Substitutions in a minibinder against an acylneuraminate cytidylyltransferase family protein

The starting design is a 63-residue minibinder that lays two helices, with nearby strands and loops, against a largely helical patch of its target, an acylneuraminate cytidylyltransferase family protein. All structures and changes in binding described here come from computation, with no laboratory measurement behind them.

Target sequence: MSVLGLVPCRGGSKGIPRKNVREVAGEPLLAHTVRASCDAERVDRTVVSTDDAEIKEAALEAGADVPFDRPAELATDEALIEPVIEHAVEWLREHEGETYDTIALLQATAPLRTAEHVDEAVATYEAEDADSLVAVSEGDSYRWRETPDGAEIVNYDSRKRRQEKEPEYVESGALYLVDTDLFLETGDLQAGKTALSVLDRVSALDIDEPFELWMADEILSEWRT

Starting design: GIKKVSSRDENGNPVLARKDAIESIKYMLGDDNEKTDEEIRELADEAFESYKDYGYTAYEVID

Computed backbone of the complex, before any changes:
């Protein structure tokens, strides 16, 4: 089974300007994800999709390939991730004759996800004979919704007093796997039978705001050294 | 997935309260960490400085 590691890194960002090249533990943010992909034994190639020259240079320095420029229309604030994946897969097929059985989408905003996490996810994906996989962490919140007849809990049955609460999971952007042909057919990153890869709370950190960027820097520089 | 610690002002810009920073630092450290309350406050102070470096607002919440 061949696996393409794809790391989408556009130049624009909303919450943190220039997020993908902000320094975390002495390196650009994206470098941590590129290294995790390159060091994963189950990933055959690591490709960064970017519209930005500084990001391209940082990606190459971290060991990724950058064989194409991301089209500008796929790098706007409104751009969806699925067309970005489709463009990368189609470009590699058309210009290099390269095809991969599975896409591993790895977001640079999860710098604490390691190569070992990627390899474990691929092993789970194969062992479950899955069509897709999503990285998650355990949720510990009760969720509520309003109804015309009053509020109700949606993630367990409180009326019957369950003796054992079933685990609930919250999606992390750290890692997605999907069968390439099924993705191209459906446009769905979570197509078919979906498996889960469960990350601990620290490894699942997603960076959206300056506090999380500071936290990732602290963890990598001081806590995990 | 991860507990977020910042709120937003009326313009959508992130703001950080000291109480929220301390709580999140404790959460990420875990229950069996060896840091004192003063060491955790010092970490929160470092997080506040990072907000200023990005031009965002950090608030100290008075108990």
């Amino acid at each position: 089974m061949s696996v393409l590691g794809l790391v989408p890194c556009r130049g624009g960002s909303k919450g943190i300007p220039r997020k993908n090249v902000r320094e975390v533990a002495g390196e650009p943010l994206l470098a941590h994800t590129v290294r995790a992909s390159c060091d994963a034994e189950r990933v055959d190639r690591t490709v960064v999709s970017t519209d930005d020259a500084e990001i391209k240079e940082a990606a190459l320095e971290a060991g990724a390939d950058v064989p194409f420029d991301r089209p500008a229309e796929l790098a706007t604030d409104e751009a969806l991730i699925e067309p970005v994946i489709e463009h990368a897969v189609e470009w590699l097929r058309e210009h290099e004759g390269e095809t991969y059985d599975t896409i591993a989408l790895l977001q640079a905003t999860a710098p604490l996800r390691t190569a070992e996490h990627v390899d474990e996810a691929v092993a789970t994906y194969e062992a479950e004979d899955a069509d897709s996989l999503v990285a998650v962490s355990e949720g510990d919140s009760y969720r509520w919704r309003e109804t015309p007849d009053g509020a109700e809990i949606v993630n367990y049955d409180s009326r019957k007093r369950r003796q054992e609460k079933e685990p609930e999971y919250v999606e992390s952007g750290a890692l997605y796997l999907v069968d390439t042909d099924l993705f191209l057919e459906t446009g769905d990153l979570q197509a078919g039978k979906t498996a889960l890869s469960v990350l601990d709370r620290v490894s699942a950190l997603d960076i959206d705001e300056p506090f999380e960027l500071w936290m990732a820097d602290e963890i990598l520089s001081e806590w995990r050294t | 997935g991860i507990k977020k610690v910042s709120s937003r002002d009326e313009n959508g810009n992130p703001v950080l309260a000291r109480k929220d920073a301390i709580e999140s630092i404790k959460y990420m450290l875990g229950d069996d960490n060896e840091k004192t309350d003063e060491e955790i406050r010092e970490l929160a102070d470092e997080a506040f400085e990072s907000y200023k470096d990005y031009g965002y607002t950090a608030y100290e919440v008075i108990d």

The patch presents a nonpolar surface made of Pro210, Phe211, Trp214, Met215 and Trp223, with the charged Arg201, Glu209 and Glu218 nearby. The binder's first helix reaches from Phe211 to Arg201 and Trp223, while its second lies along Trp214, Phe211 and Pro210. Each step makes one substitution in the template, meaning the best design so far, and is compared with it.

What does Ser24Val do in the binder's first helix?

Result: The variant scores far below the template. Ser24 rests against the target's Phe211, whereas with valine no reliable binding position emerges. Valine is bulkier, branches close to the backbone and is not especially suited to helices, so the likely problem is its fit in a tight space.

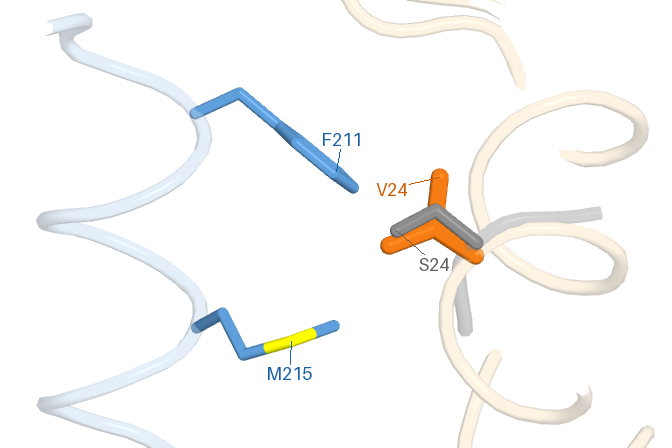
Ser24Val beside the target's Phe211 and Met215, with the old side chain gray, the new one orange and target residues blue. These views use one predicted model apiece and draw its polar contacts as dashes; a bond that most other predictions lack is treated as absent in the text.

How does Glu46Asp, in the second helix, compare?

Result: It ranks about level, and the template stays. Glu46 leans on the target's Trp214 and sits near the similarly negative Glu218. The shorter aspartate only grazes Trp214, while the binder's Met28 gains a backbone hydrogen bond to the target's Arg201. Small losses and gains may cancel.

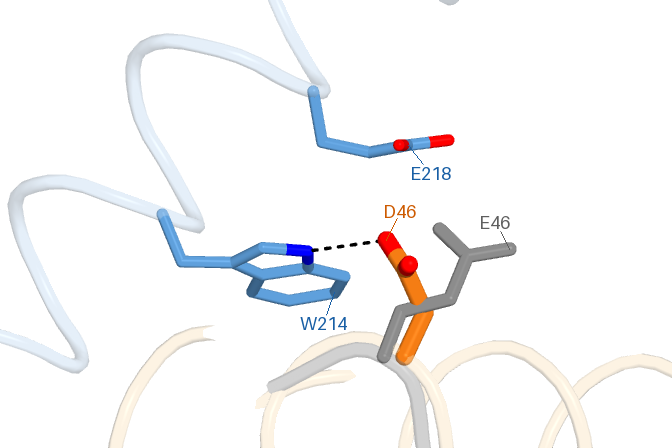
Glu46Asp with the target's Trp214 and Glu218.

What happens with Ala47Met, one position along?

Result: The design is far less likely to bind, by the model. Ala47 nestles against the target's Phe211 and Trp214, but the methionine variant cannot be placed with confidence. Methionine is nonpolar too, which suggests that these rings leave room for only a small side chain.

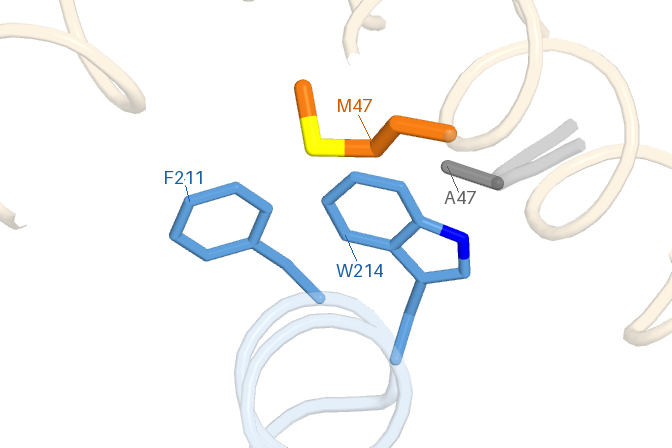
Ala47Met with the target's Phe211 and Trp214.

Does Lys35Ala, in the loop between the helices, make a difference?

Result: Predicted binding is essentially unchanged, and the template is kept. Neither lysine nor alanine makes lasting contact with the target, which fits a neutral outcome. A salt bridge from the binder's Lys4 to the target's Asp208 disappears at no evident cost.

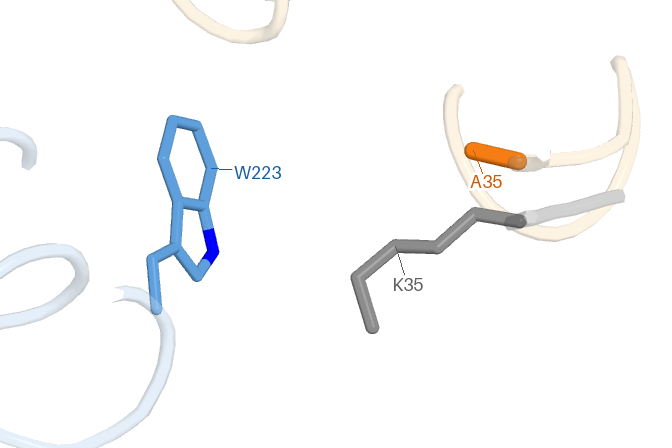
Lys35Ala with the target's Trp223.

How does Leu29Phe fare at the end of the first helix?

Result: It is predicted to bind worse. Both side chains touch the target's Trp223, but with phenylalanine present, the neighboring Met28 loses its own contact with that tryptophan. The larger ring may disturb the packing next door.

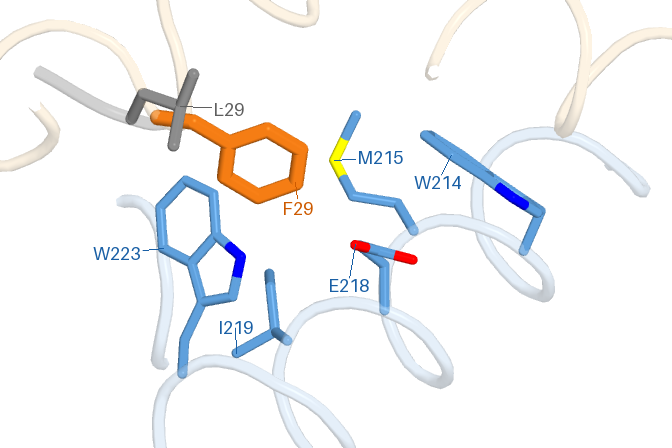
Leu29Phe with the target's Trp223, Met215 and Ile219.

What is the effect of Leu43Glu in the second helix?

Result: The variant ranks much lower. Leu43 lies against the target's Trp214 and Glu218, and with glutamate the complex has no dependable arrangement. The substitution removes nonpolar cover from the tryptophan and would bring two negative charges together, either of which could be responsible.

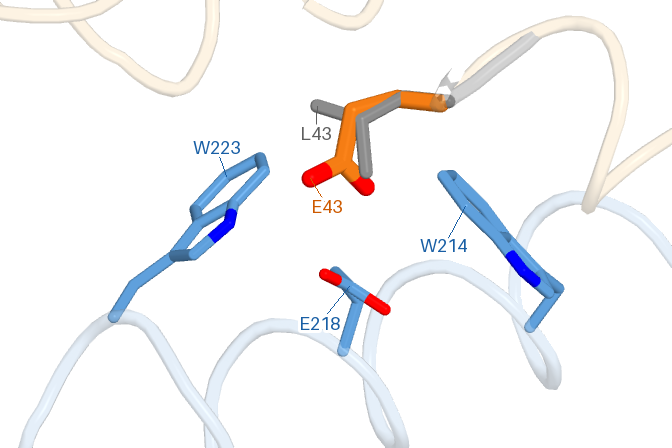
Leu43Glu with the target's Trp214, Glu218 and Trp223.

And what of Leu43Thr at the same position?

Result: This too scores far below the template. Threonine still reaches the target's Trp214 and Glu218, so the contacts alone do not explain the drop. Since it is uncharged, repulsion cannot account for both outcomes here. Leucine's larger nonpolar surface is the more plausible common factor.

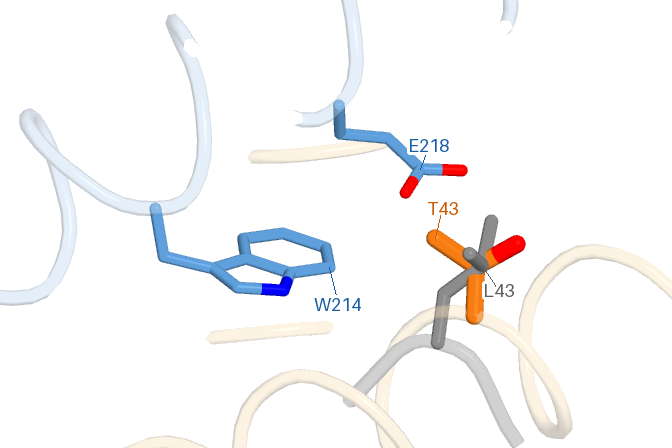
Leu43Thr with the target's Trp214 and Glu218.

What does Lys35Trp do in the connecting loop?

Result: It is predicted to impair binding. Where lysine has no steady partner, tryptophan meets the target's Trp223, and the binder's Ile25 and Leu43 come to touch that residue as well. These added contacts do not explain the decline. As alanine is tolerated, the new bulk is a likelier cause than the lost charge.

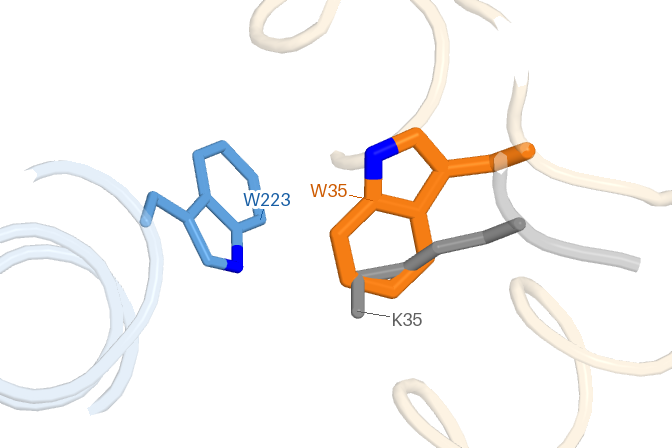
Lys35Trp with the target's Trp223.

How does Tyr27Trp, in the first helix, compare?

Result: The design ranks lower. Both residues lie against the target's Arg201 and hydrogen-bond to it through the backbone. Aromatic rings often pair well with arginine, and the unchanged contacts leave the preference for tyrosine unexplained.

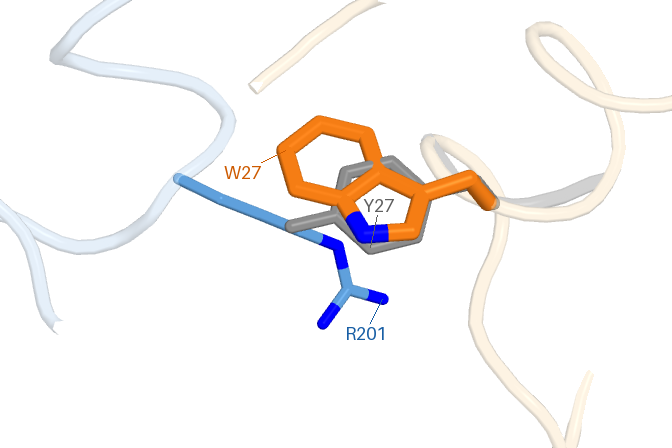
Tyr27Trp with the target's Arg201.

What follows from Leu29Val?

Result: It scores about the same, so leucine stays. Valine keeps the contact with the target's Trp223 and adds a backbone hydrogen bond to Arg201. Elsewhere, the binder's Lys4 meets the target's Glu209 and Lys35 meets Trp223, while Tyr54 leaves the target's Leu213. A smaller side chain seems acceptable here, with no net gain from the rearrangement.

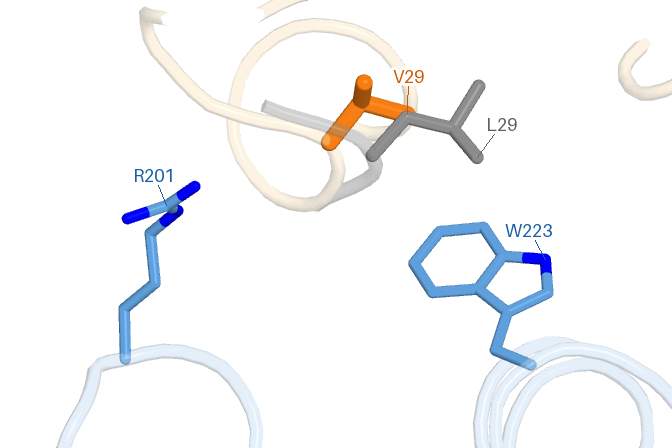
Leu29Val with the target's Arg201 and Trp223.

What happens with Leu16Arg, on the binder's second strand?

Result: Predicted binding is far worse. Leu16 touches the target's Phe211, and the arginine variant finds no convincing position on the target. A long, charged side chain probably suits this nonpolar spot poorly, and it might also unsettle the binder's own fold.

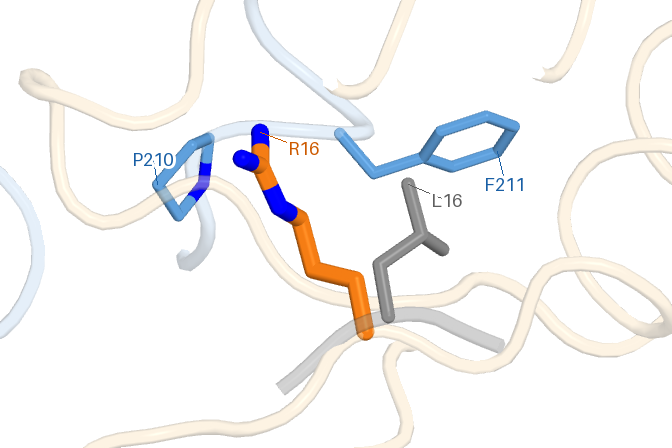
Leu16Arg, with the variant overlaid on the template's pose, near the target's Pro210 and Phe211.

How does Met28Gln fare in the first helix?

Result: By the model, the variant is much less likely to bind. Met28 reaches among the target's Val202, Leu205, Met215 and Trp223, whereas with glutamine the placement of the binder becomes uncertain. Glutamine has a similar length but ends in a polar amide, which would probably lack hydrogen-bond partners in this greasy pocket.

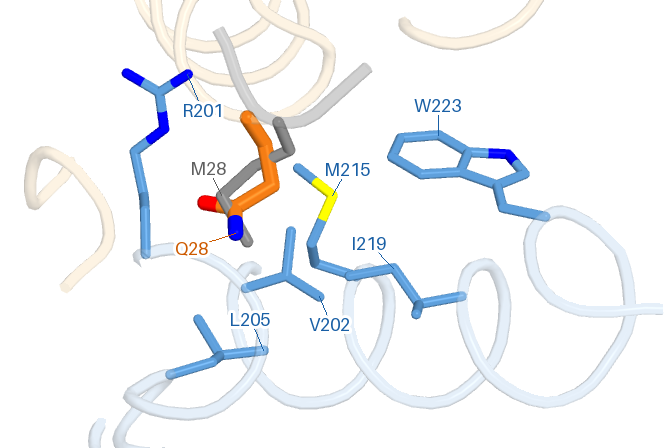
Met28Gln with the target's Val202, Leu205, Met215 and Trp223.

Does Gly30Asp, just past the first helix, change anything?

Result: Its rank hardly moves, and it is not carried forward. Glycine and aspartate both only brush the target's Arg201, so the new negative charge forms no salt bridge with it. The binder's Val5 picks up a contact with the target's Glu209, without noticeable benefit.

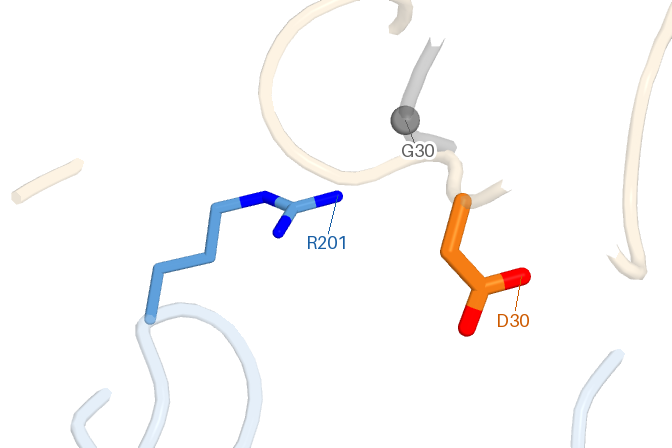
Gly30Asp with the target's Arg201.

What is the effect of Tyr51Phe in the second helix?

Result: It is predicted to improve binding and becomes the new template. The ring stays against the target's Pro210 and Phe211, now without its hydroxyl group. The binder's Tyr54 gains contact with the target's Ile16, while Glu46 and Ser50 come away from Trp214. A purely nonpolar ring may suit this spot because it avoids the cost of shielding a hydroxyl from water.

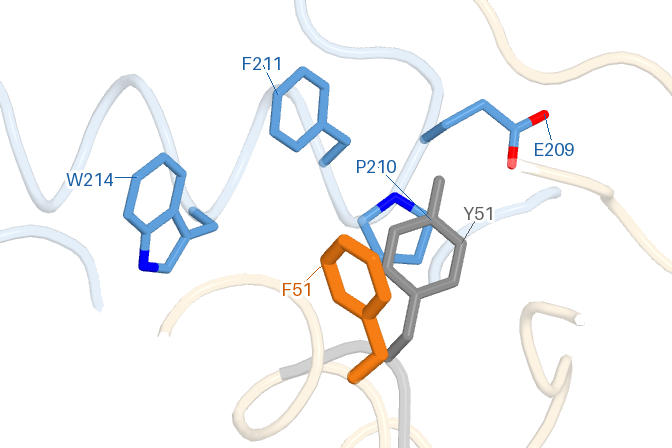
Tyr51Phe with the target's Glu209, Pro210, Phe211 and Trp214.

How does Met28His compare with this template?

Result: It scores far lower. Histidine keeps methionine's contacts with the target's Leu205 and Met215 but loses Val202 and Trp223. Its ring is shorter, stiffer and more polar. Together with the glutamine outcome, this suggests that the pocket needs a side chain that is both long and nonpolar.

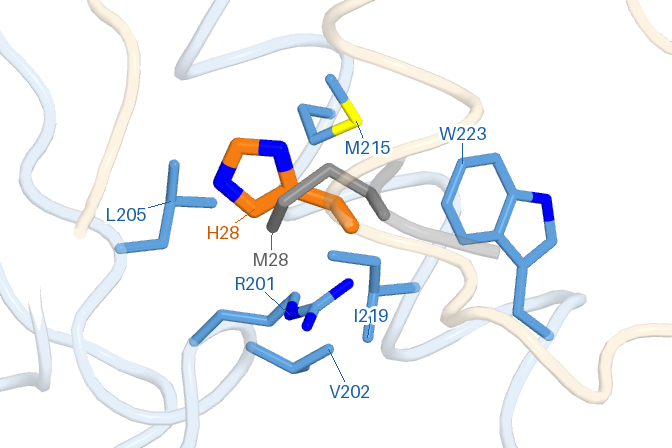
Met28His with the target's Val202, Leu205, Met215 and Trp223.

What does Leu29Ile do?

Result: The variant is predicted to bind worse. Isoleucine touches the target's Trp223 just as leucine does, so the contacts offer no explanation. Branching near the backbone cannot be the whole reason, because valine shares it and is tolerated on the earlier template. Exact shape may matter at this position.

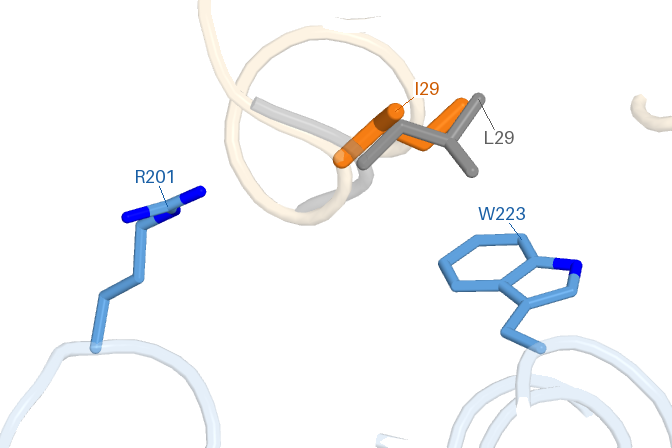
Leu29Ile with the target's Arg201 and Trp223.

What happens with Ile25Lys, in the middle of the first helix?

Result: It ranks far below the template. Ile25 sits among the target's Phe211, Trp214, Met215 and Trp223, and with lysine no trustworthy complex is predicted. Burying a positive charge among these nonpolar residues is probably too costly, even with Glu218 in the vicinity.

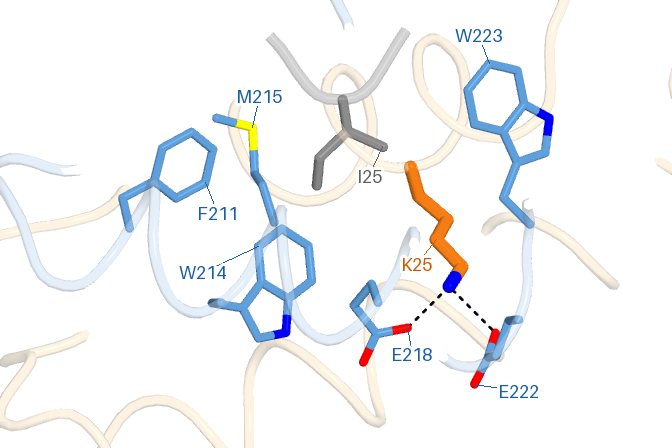
Ile25Lys with the target's Phe211, Trp214, Met215, Glu218 and Trp223.

How does Ser6Leu fare on the binder's first strand?

Result: It is predicted to bind far better and becomes the template. Serine scarcely reaches the target's Glu209, whereas leucine settles against it. Although glutamate ends in a charge, its stem offers nonpolar surface that leucine may cover. That contact might not account for the whole of so large a gain.

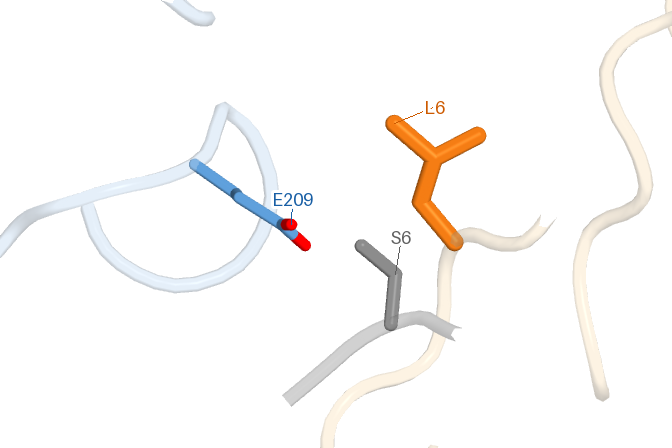
Ser6Leu with the target's Glu209.

The best design overall carries Tyr51Phe and Ser6Leu. It scores far above the starting design, and its interface is predicted with confidence.

Final design: GIKKVLSRDENGNPVLARKDAIESIKYMLGDDNEKTDEEIRELADEAFESFKDYGYTAYEVID

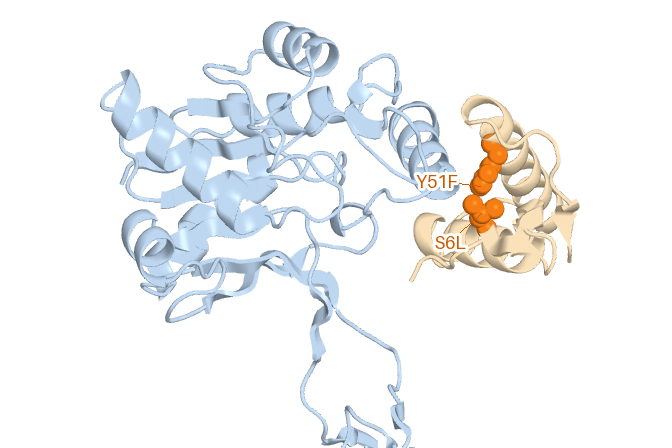
The whole final complex, with the target pale blue, the binder pale orange and the side chains that differ from the start shown as orange spheres.

For this target, the predictions favor a closely fitted nonpolar face. The binder's Ile25 covers the target's Phe211, Trp214 and Trp223, Met28 reaches into the pocket lined by Val202, Leu205, Met215 and Trp223, and Leu43 covers Trp214. These positions appear to need sizeable hydrophobic side chains, and leucine is likewise preferred to arginine at binder position 16. Binder positions 24 and 47, pressed against the target's aromatic rings, seem to need small residues such as the original serine and alanine.

Around that center, the predictions favor phenylalanine at binder position 51 against the target's Pro210 and Phe211, leucine at 6 against Glu209, tyrosine at 27 against Arg201, and leucine or valine at 29 against Trp223. Binder positions 30, 35 and 46 tolerate modest changes without a predicted gain. What the predictions disfavor is charge or polarity in the nonpolar center, larger side chains in the tight spots, and bulky rings added beside the target's Trp223, even when they bring new contacts.